User: The target is the Trp operon repressor from Gammaproteobacteria, and the binder is an antibody Fv. How does the starting design sit?

Target: MNTSSHFDQLITHLFSCQSEETLSVALQELLTPSEVTEISKRLQIFRLLEDGVPQREIAKQLGVGIATVTRGSRALKAKEGNE

Starting design: VH: QVQLTESGPGLVAPSQSLSITCTVSGFSLTSHAIHWVRQPPGKGLEWLVVIYRGGDTGYNSALKSRLSISKDNSKSQVFLKMNSLQTDDTAMYYCARQGKEYYWGQGTTLTVSS VL: DIELTQSPATLSVTPGDSVSLSCRASQSIGENLHWYQQKSHESPRLLIKYTSELMSGIPSRFSGSGSGTDFTLSINSVETEDFGMYFCQQNDEYPLTFGGGTKLEIK

Modelled complex:
């Protein structure tokens, strides 16, 4: 399975959207409601971690397990050299 | 280049209210959380409150009834208010930025005395 | 509230010695523990975040370890600029709390 090539095509497709409205439609056509919710929560975990919100508060606010927040914290530490 | 500067009244009588301002430069308040922390003379640090980049807040529950925090992103200012001051509120008050790097202001002294 | 107990209260050493400072939490905080240095008449300075992540500009002679309830700040070969107060701080839950501090002083 060539997931890298398909992912590049996905990115190209989303990048061709010229407004937030068309991007929203494109994402909702590709994703189930539960997938949209899941991805949206992952983004919020990153934002709250970057803000320095305590991990237990993040888990409470987003209704996710602490392990999910801890995985996000490790991912964010790996990426901090980029800023 | 990142800088935080606290300013406040210095001396206040008991039972009055405090207003302290943290003025920031070198970054945007829409990008970082700001904390307030105090340190009584010769003692340790006590966390008071945080305001996050989106405006959400977290308070020290022991002080929440007397504290409020707000900000004006366009003026690069964060405001700490505390009511019903007592002599044991005498301390150095710091604002601090969280993020990839942490920065602290120099602090401003509050003395609560008759 | 999570109480952080630091020991020893004072540590007297000669430059060149290696030291360890202890911070113990009243409940598990995972790795959500930061270390600060505060010199006389200065603001606190973050040395290490999340137990072991050394901050930019902090000398490599500083390191942190631990998890759960027991945490250690280590300074390998203390230099004269290292004397001052050291505080731990937990970032696991509100209210955020600090330890009482360890004073590192010249013998």
């Amino acid at each position: 399975m060539n997931t890298s090539s398909h992912f590049d095509q996905l990115i190209t497709h989303l990048f061709s959207c010229q407004s937030e409205e068309t991007l929203s439609v494109a994402l909702q056509e590709l994703l189930t409601p539960s997938e949209v919710t899941e991805i949206s929560k992952r983004l919020q975990i990153f934002r709250l971690l970057e803000d320095g919100v305590p991990q237990r508060e993040i888990a409470k606010q987003l209704g996710v397990g602490i392990a999910t927040v801890t995985r996000g914290s490790r991912a964010l530490k790996a990426k901090e050299g980029n800023e | 280049q990142v800088q935080l500067t606290e300013s406040g009244p210095g001396l206040v009588a008991p039972s009055q209210s405090l207003s302290i301002t943290c003025t920031v430069s070198g970054f945007s308040l829409t990008s970082h959380a700001i904390h307030w922390v105090r340190q009584p003379p010769g003692k340790g640090l006590e966390w008071l409150v945080v305001i996050y980049r989106g405006g959400d807040t977290g308070y020290n529950s022991a002080l929440k009834s007397r504290l409020s925090i707000s900000k004006d992103n366009s003026k690069s200012q964060v405001f700490l208010k505390m009511n019903s001051l007592q002599t044991d509120d005498t301390a150095m008050y710091y604002c601090a930025r969280q993020g990839k790097e942490y920065y602290w202001g120099q602090g401003t002294t509050l003395t609560v005395s008759s | 509230d999570i109480e952080l107990t630091q020991s020893p209260a004072t540590l007297s050493v000669t430059p060149g010695d290696s030291v360890s400072l202890s911070c113990r939490a009243s409940q598990s905080i995972g790795e959500n523990l930061h270390w600060y240095q505060q010199k006389s008449h200065e603001s606190p300075r973050l040395l290490i975040k999340y137990t072991s992540e050394l901050m930019s500009g902090i000398p490599s002679r500083f390191s942190g370890s631990g998890s759960g309830t027991d945490f250690t700040l280590s300074i390998n070969s203390v230099e004269t600029e290292d004397f001052g107060m050291y505080f731990c701080q937990q970032n696991d839950e509100y209210p955020l709390t600090f330890g009482g501090g360890t004073k590192l002083e010249i013998k």

Reply: All structures and effects here come from computed predictions of the interface, not from measurements. Numbering is sequential along the heavy chain (HC) and light chain (LC).

The Fv covers the target's G52–P54 loop and neighboring helices. HC Y52 lies against target D51 and V53, while HC R53 forms a salt bridge with D51. LC N32 hydrogen-bonds to target Q55, LC D92 pairs with R56, and LC Y94 rests on P54 and E57.

User: What does the first round, LC Y50N/N91W in CDR-L2 and CDR-L3, do?

Reply: It is expected to be about as strong a binder as the start, which remains the baseline. LC N50 loses the tyrosine's contact with target K77, and LC W91 trades a hydrogen bond to target G52's backbone for a brush with P54. New contacts from LC E93 and Y94 may compensate.

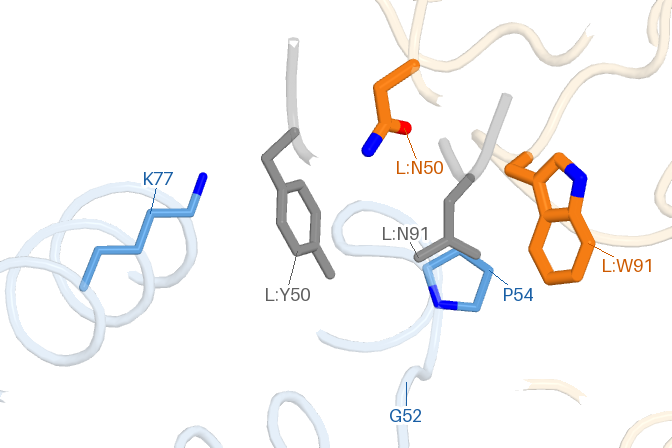
LC Y50N/N91W near target G52, P54 and K77, with old side chains gray, new ones orange and target residues blue, as in all close-ups. Throughout, dashed lines are the polar contacts of just the one model drawn; the text goes by what most predictions agree on, which may be fewer bonds.

User: What about HC R53K in CDR-H2?

Reply: Predicted binding is essentially unchanged. Lysine keeps the salt bridge to target D51. It loses a hydrogen bond to target R47's backbone but also escapes that residue's positive charge, so the effects may cancel.

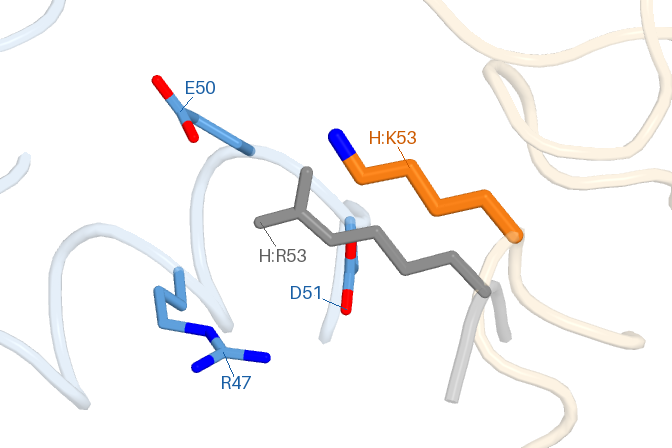
HC R53K beside target R47, E50 and D51.

User: And LC E53Q in CDR-L2?

Reply: This is expected to be an equally good binder. Neutral glutamine removes a like-charge encounter with target E80 and touches K77, without evident benefit.

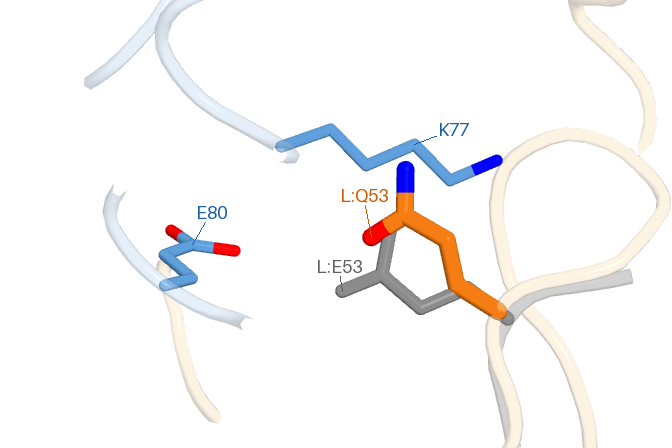
LC E53Q with target K77 and E80.

User: How does HC K100R in CDR-H3 fare?

Reply: No real change in binding is expected. The lysine rests against target E83, but the arginine variant cannot be placed reliably, so its contacts offer no explanation.

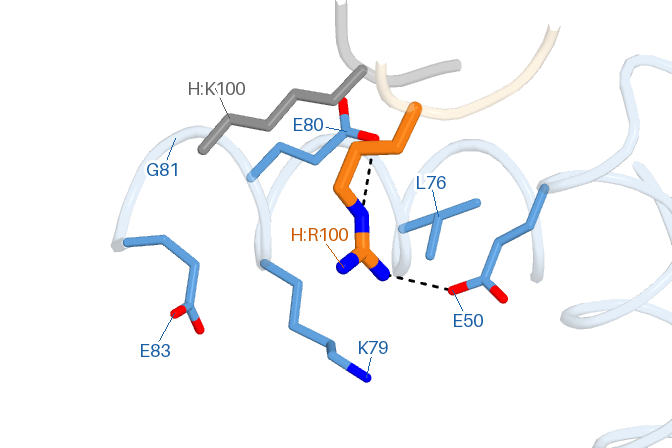
HC K100R near target K79, E80 and E83.

User: And HC K100Q?

Reply: It is expected to be a comparable binder. Glutamine only grazes target E80, while HC A33 gains contact with target D51. A positive charge here appears dispensable.

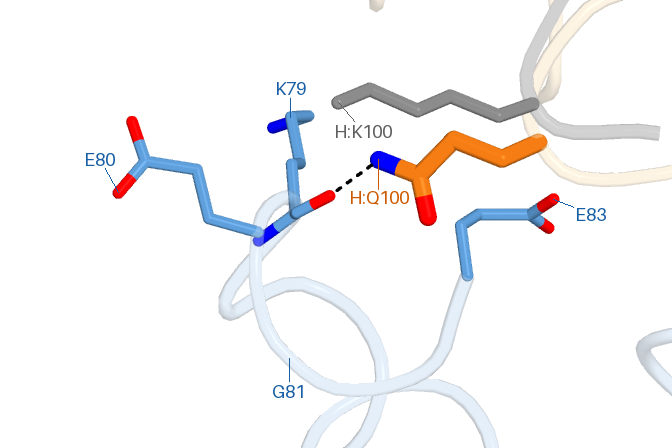
HC K100Q near target E80 and E83.

User: What happens with HC Y52R in CDR-H2?

Reply: Predicted strength stays level. Arginine covers target D51 and V53 as tyrosine does, perhaps because it too is long, with a flat end.

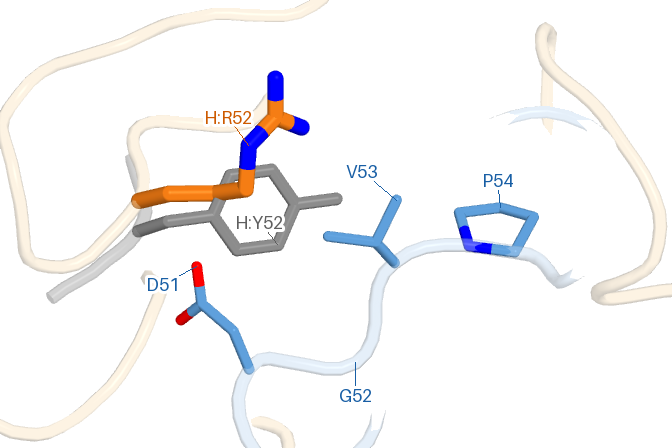
HC Y52R against target D51 and V53.

User: What about LC E31D in CDR-L1?

Reply: The expected binder is neither stronger nor weaker, so the start is still the baseline. The glutamate only skims target K77, suggesting little to lose, though the aspartate variant's placement is uncertain.

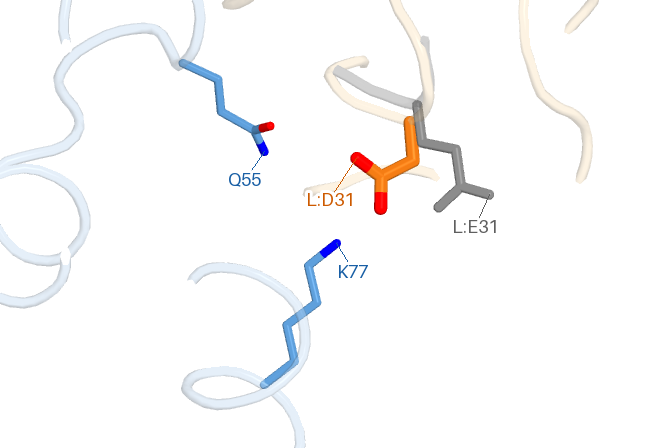
LC E31D near target Q55 and K77.

User: And HC R53K together with LC M55E in CDR-L2?

Reply: The pair is expected to be a stronger binder and becomes the baseline. HC K53 keeps the salt bridge to target D51, and LC 55 makes no lasting target contact before or after. Elsewhere, LC E93 gains a salt bridge to target R56, and the LC Y94 backbone hydrogen-bonds to E57. Since HC R53K alone makes no difference, LC M55E may act indirectly, alone or in combination.

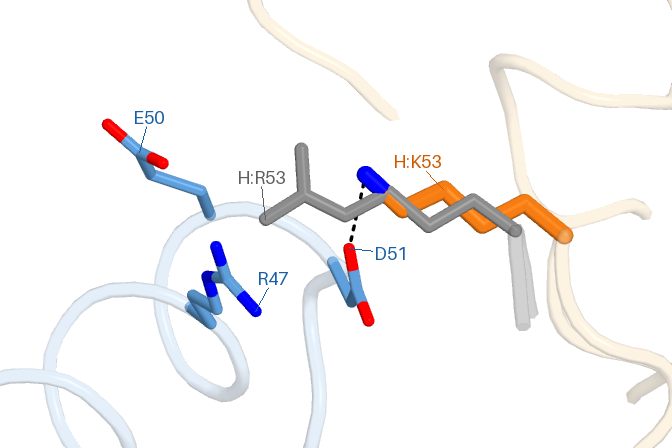
HC R53K with target R47, E50 and D51.

User: What does HC Y52A with LC Y94V in CDR-L3 do?

Reply: A much weaker binder is expected. The tyrosines cover target D51, V53, P54 and E57, and with both shortened there is no reliable placement. Lost packing is plausible, but this round cannot separate the two replacements.

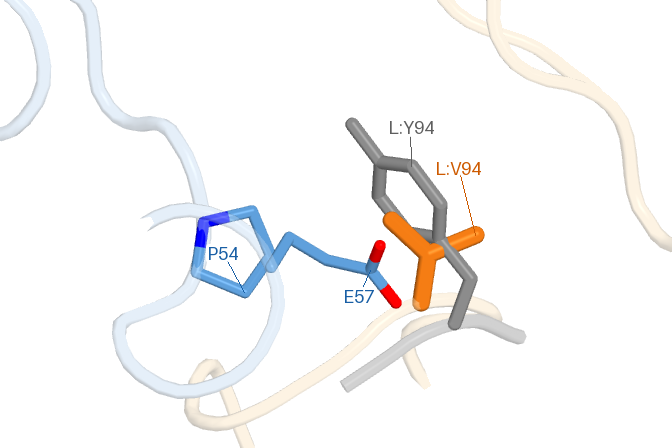
LC Y94V near target P54 and E57, with the variant laid onto the earlier design's pose.

User: And LC N91V?

Reply: This is expected to be a stronger binder, and it is carried forward. In the baseline, the asparagine merely brushes target G52, P54 and Q55, so little polar contact is sacrificed. Valine just reaches P54, and LC E93 gains a salt bridge to target K60. The effect may come through CDR-L3's shape.

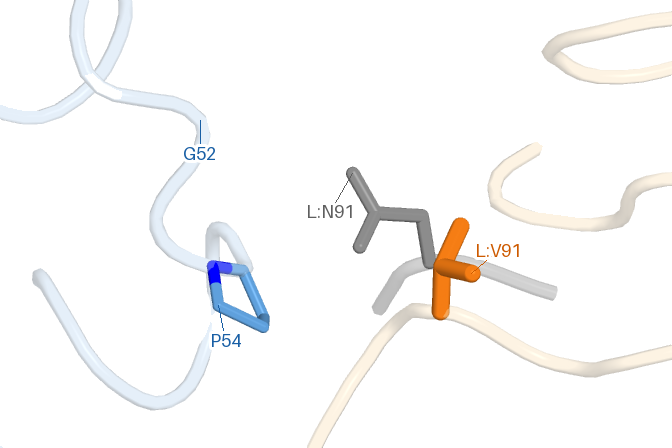
LC N91V beside target G52 and P54.

User: How about HC Y52S?

Reply: It is expected to be a far weaker binder. Tyrosine lies against target V53, whereas the serine variant has no dependable placement. Serine is probably too short to cover that surface.

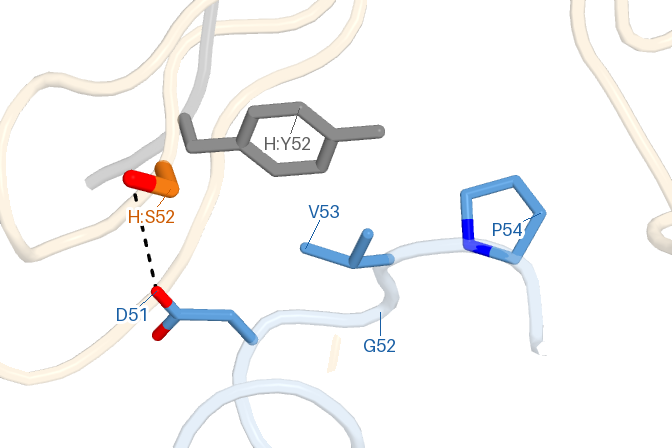
HC Y52S near target D51 and V53.

User: And HC Y52I?

Reply: Predicted binding again falls sharply. Isoleucine still touches target V53, but LC E93 loses its salt bridge to K60. Given that arginine is tolerated in the starting design, reach and shape seem to matter more than hydrophobicity.

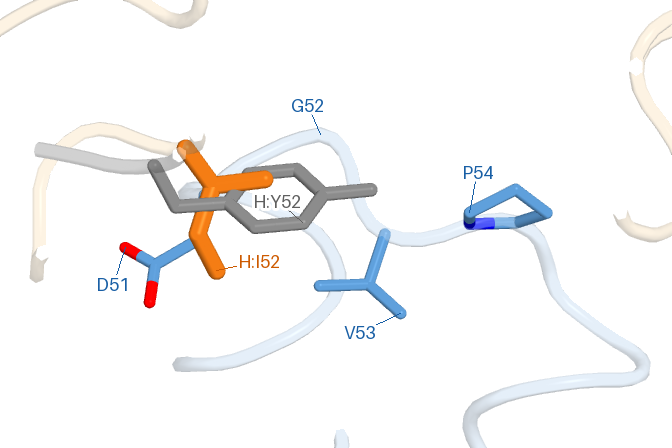
HC Y52I near target V53 and P54.

User: What does LC Y94N do?

Reply: The result is expected to be a weaker binder. Contact with target E57 survives, including the backbone hydrogen bond, but contact with P54 goes. Aromatic rings stack well against proline, which likely explains the cost.

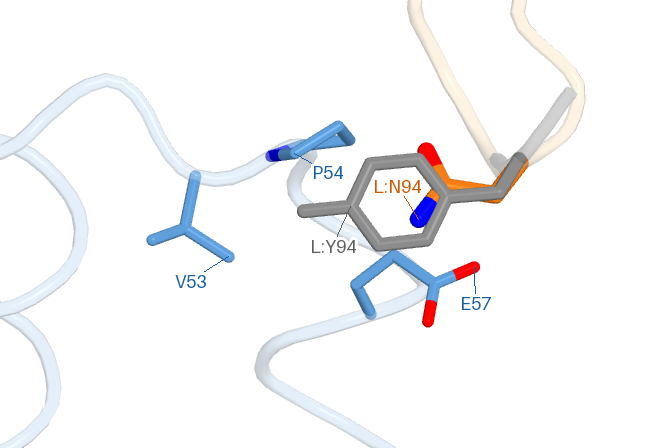
LC Y94N with target P54 and E57.

User: What about LC V91T?

Reply: An equivalent binder is expected, and valine stays. Threonine has the same branched shape and lightly touches target Q55 as well as P54, suggesting that shape matters more than polarity here.

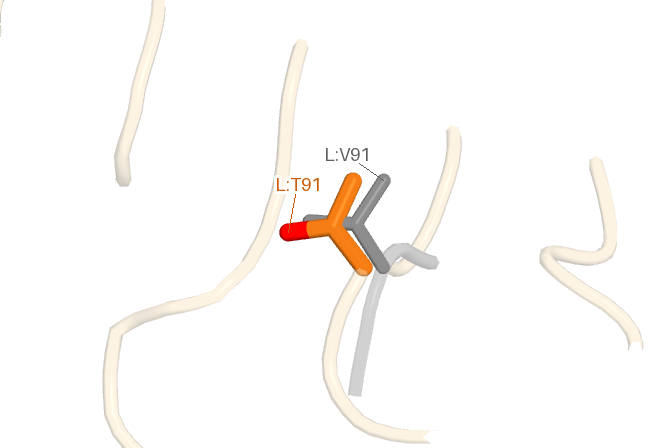
LC V91T, with no target residue close enough to be drawn.

User: And LC D92F in CDR-L3?

Reply: This replacement is expected to give a stronger binder and joins the baseline. The aspartate's salt bridge to target R56 goes, as does LC E93's to K60, but the backbone hydrogen bond to R56 remains. The ring nestles against target Q55, R56 and I66, while LC Y50 gains contact with K77 and LC L96 with P54. Broader packing apparently outweighs the lost charge pairs.

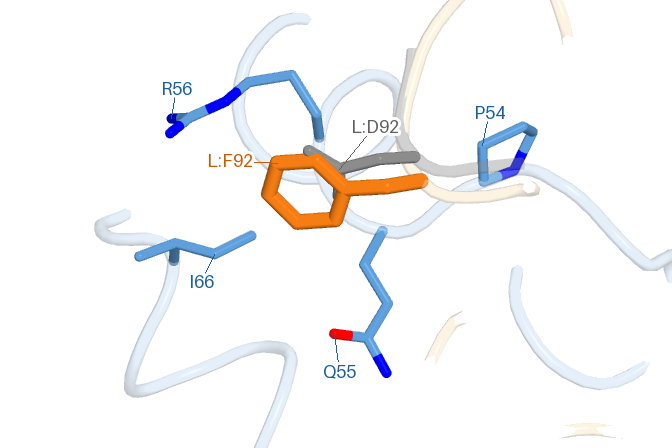
LC D92F among target Q55, R56 and I66.

User: How does LC L96R in CDR-L3 fare?

Reply: It is expected to be a much weaker binder. Arginine keeps leucine's contact with target P54 and adds a hydrogen bond to G52's backbone, so the contacts alone do not explain it. Burying a large, charged group may be costly.

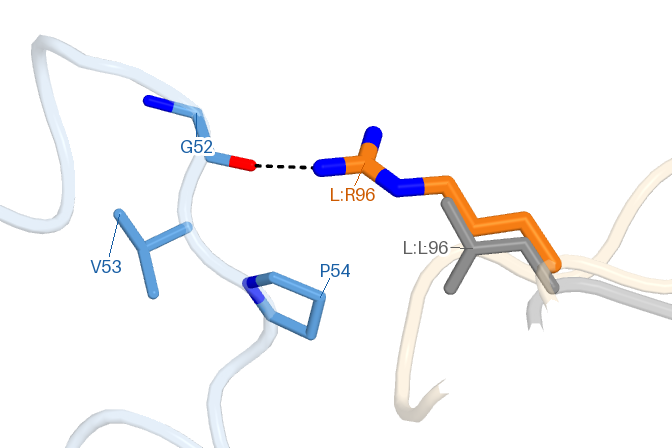
LC L96R beside target G52 and P54.

User: And HC K53E with LC N32I in CDR-L1?

Reply: A far weaker binder is expected. HC E53 turns the salt bridge with target D51 into a meeting of like charges. LC I32 still touches target Q55 but loses the hydrogen bond, and LC L96 leaves P54. Either replacement could be responsible, or both.

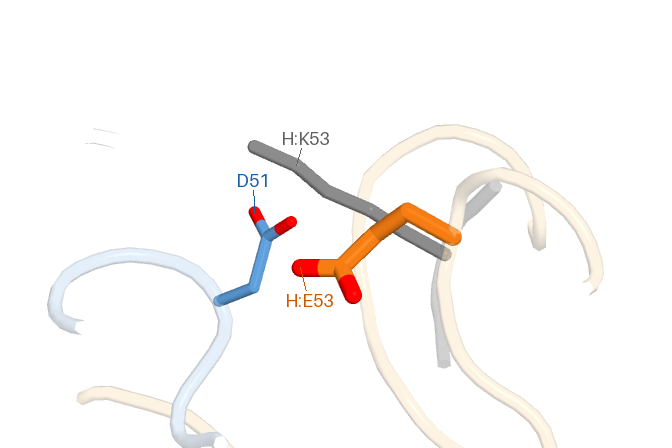
HC K53E facing target D51.

User: Which design is best overall?

Reply: The one carrying HC R53K and LC M55E/N91V/D92F. It is expected to be a much stronger binder than the start, with moderate confidence in the modelled interface.

Final design: VH: QVQLTESGPGLVAPSQSLSITCTVSGFSLTSHAIHWVRQPPGKGLEWLVVIYKGGDTGYNSALKSRLSISKDNSKSQVFLKMNSLQTDDTAMYYCARQGKEYYWGQGTTLTVSS VL: DIELTQSPATLSVTPGDSVSLSCRASQSIGENLHWYQQKSHESPRLLIKYTSELESGIPSRFSGSGSGTDFTLSINSVETEDFGMYFCQQVFEYPLTFGGGTKLEIK

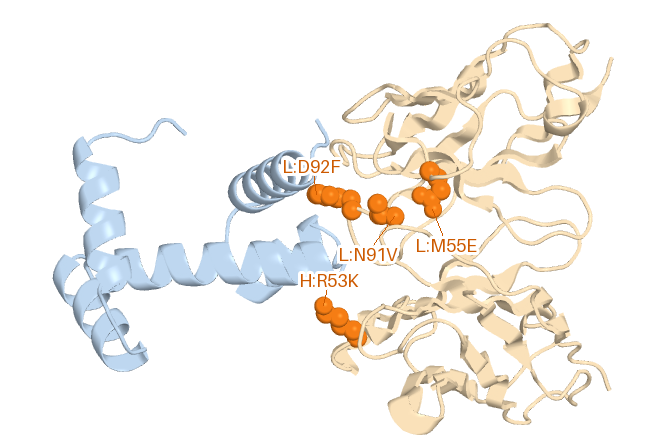
The final complex, with the target pale blue, the binder pale orange and side chains that differ from the start as orange spheres.

User: What does this target want from a binder?

Reply: The predictions favor close packing around target D51–E57: a long side chain such as tyrosine at HC 52 against V53, tyrosine at LC 94 and leucine at LC 96 against P54, and phenylalanine at LC 92 reaching I66. LC 91 suits a small, branched residue.

The best design also pairs a positive HC 53 with target D51, LC E93 with R56 and LC N32 with Q55, and retains LC E55 despite its lack of direct contact. The replacements tried at HC 100, LC 31 and LC 53 matter little.

The predictions argue against shorter side chains at HC 52, removing the ring at LC 94, arginine at LC 96, and combining a negative HC 53 with a nonpolar LC 32.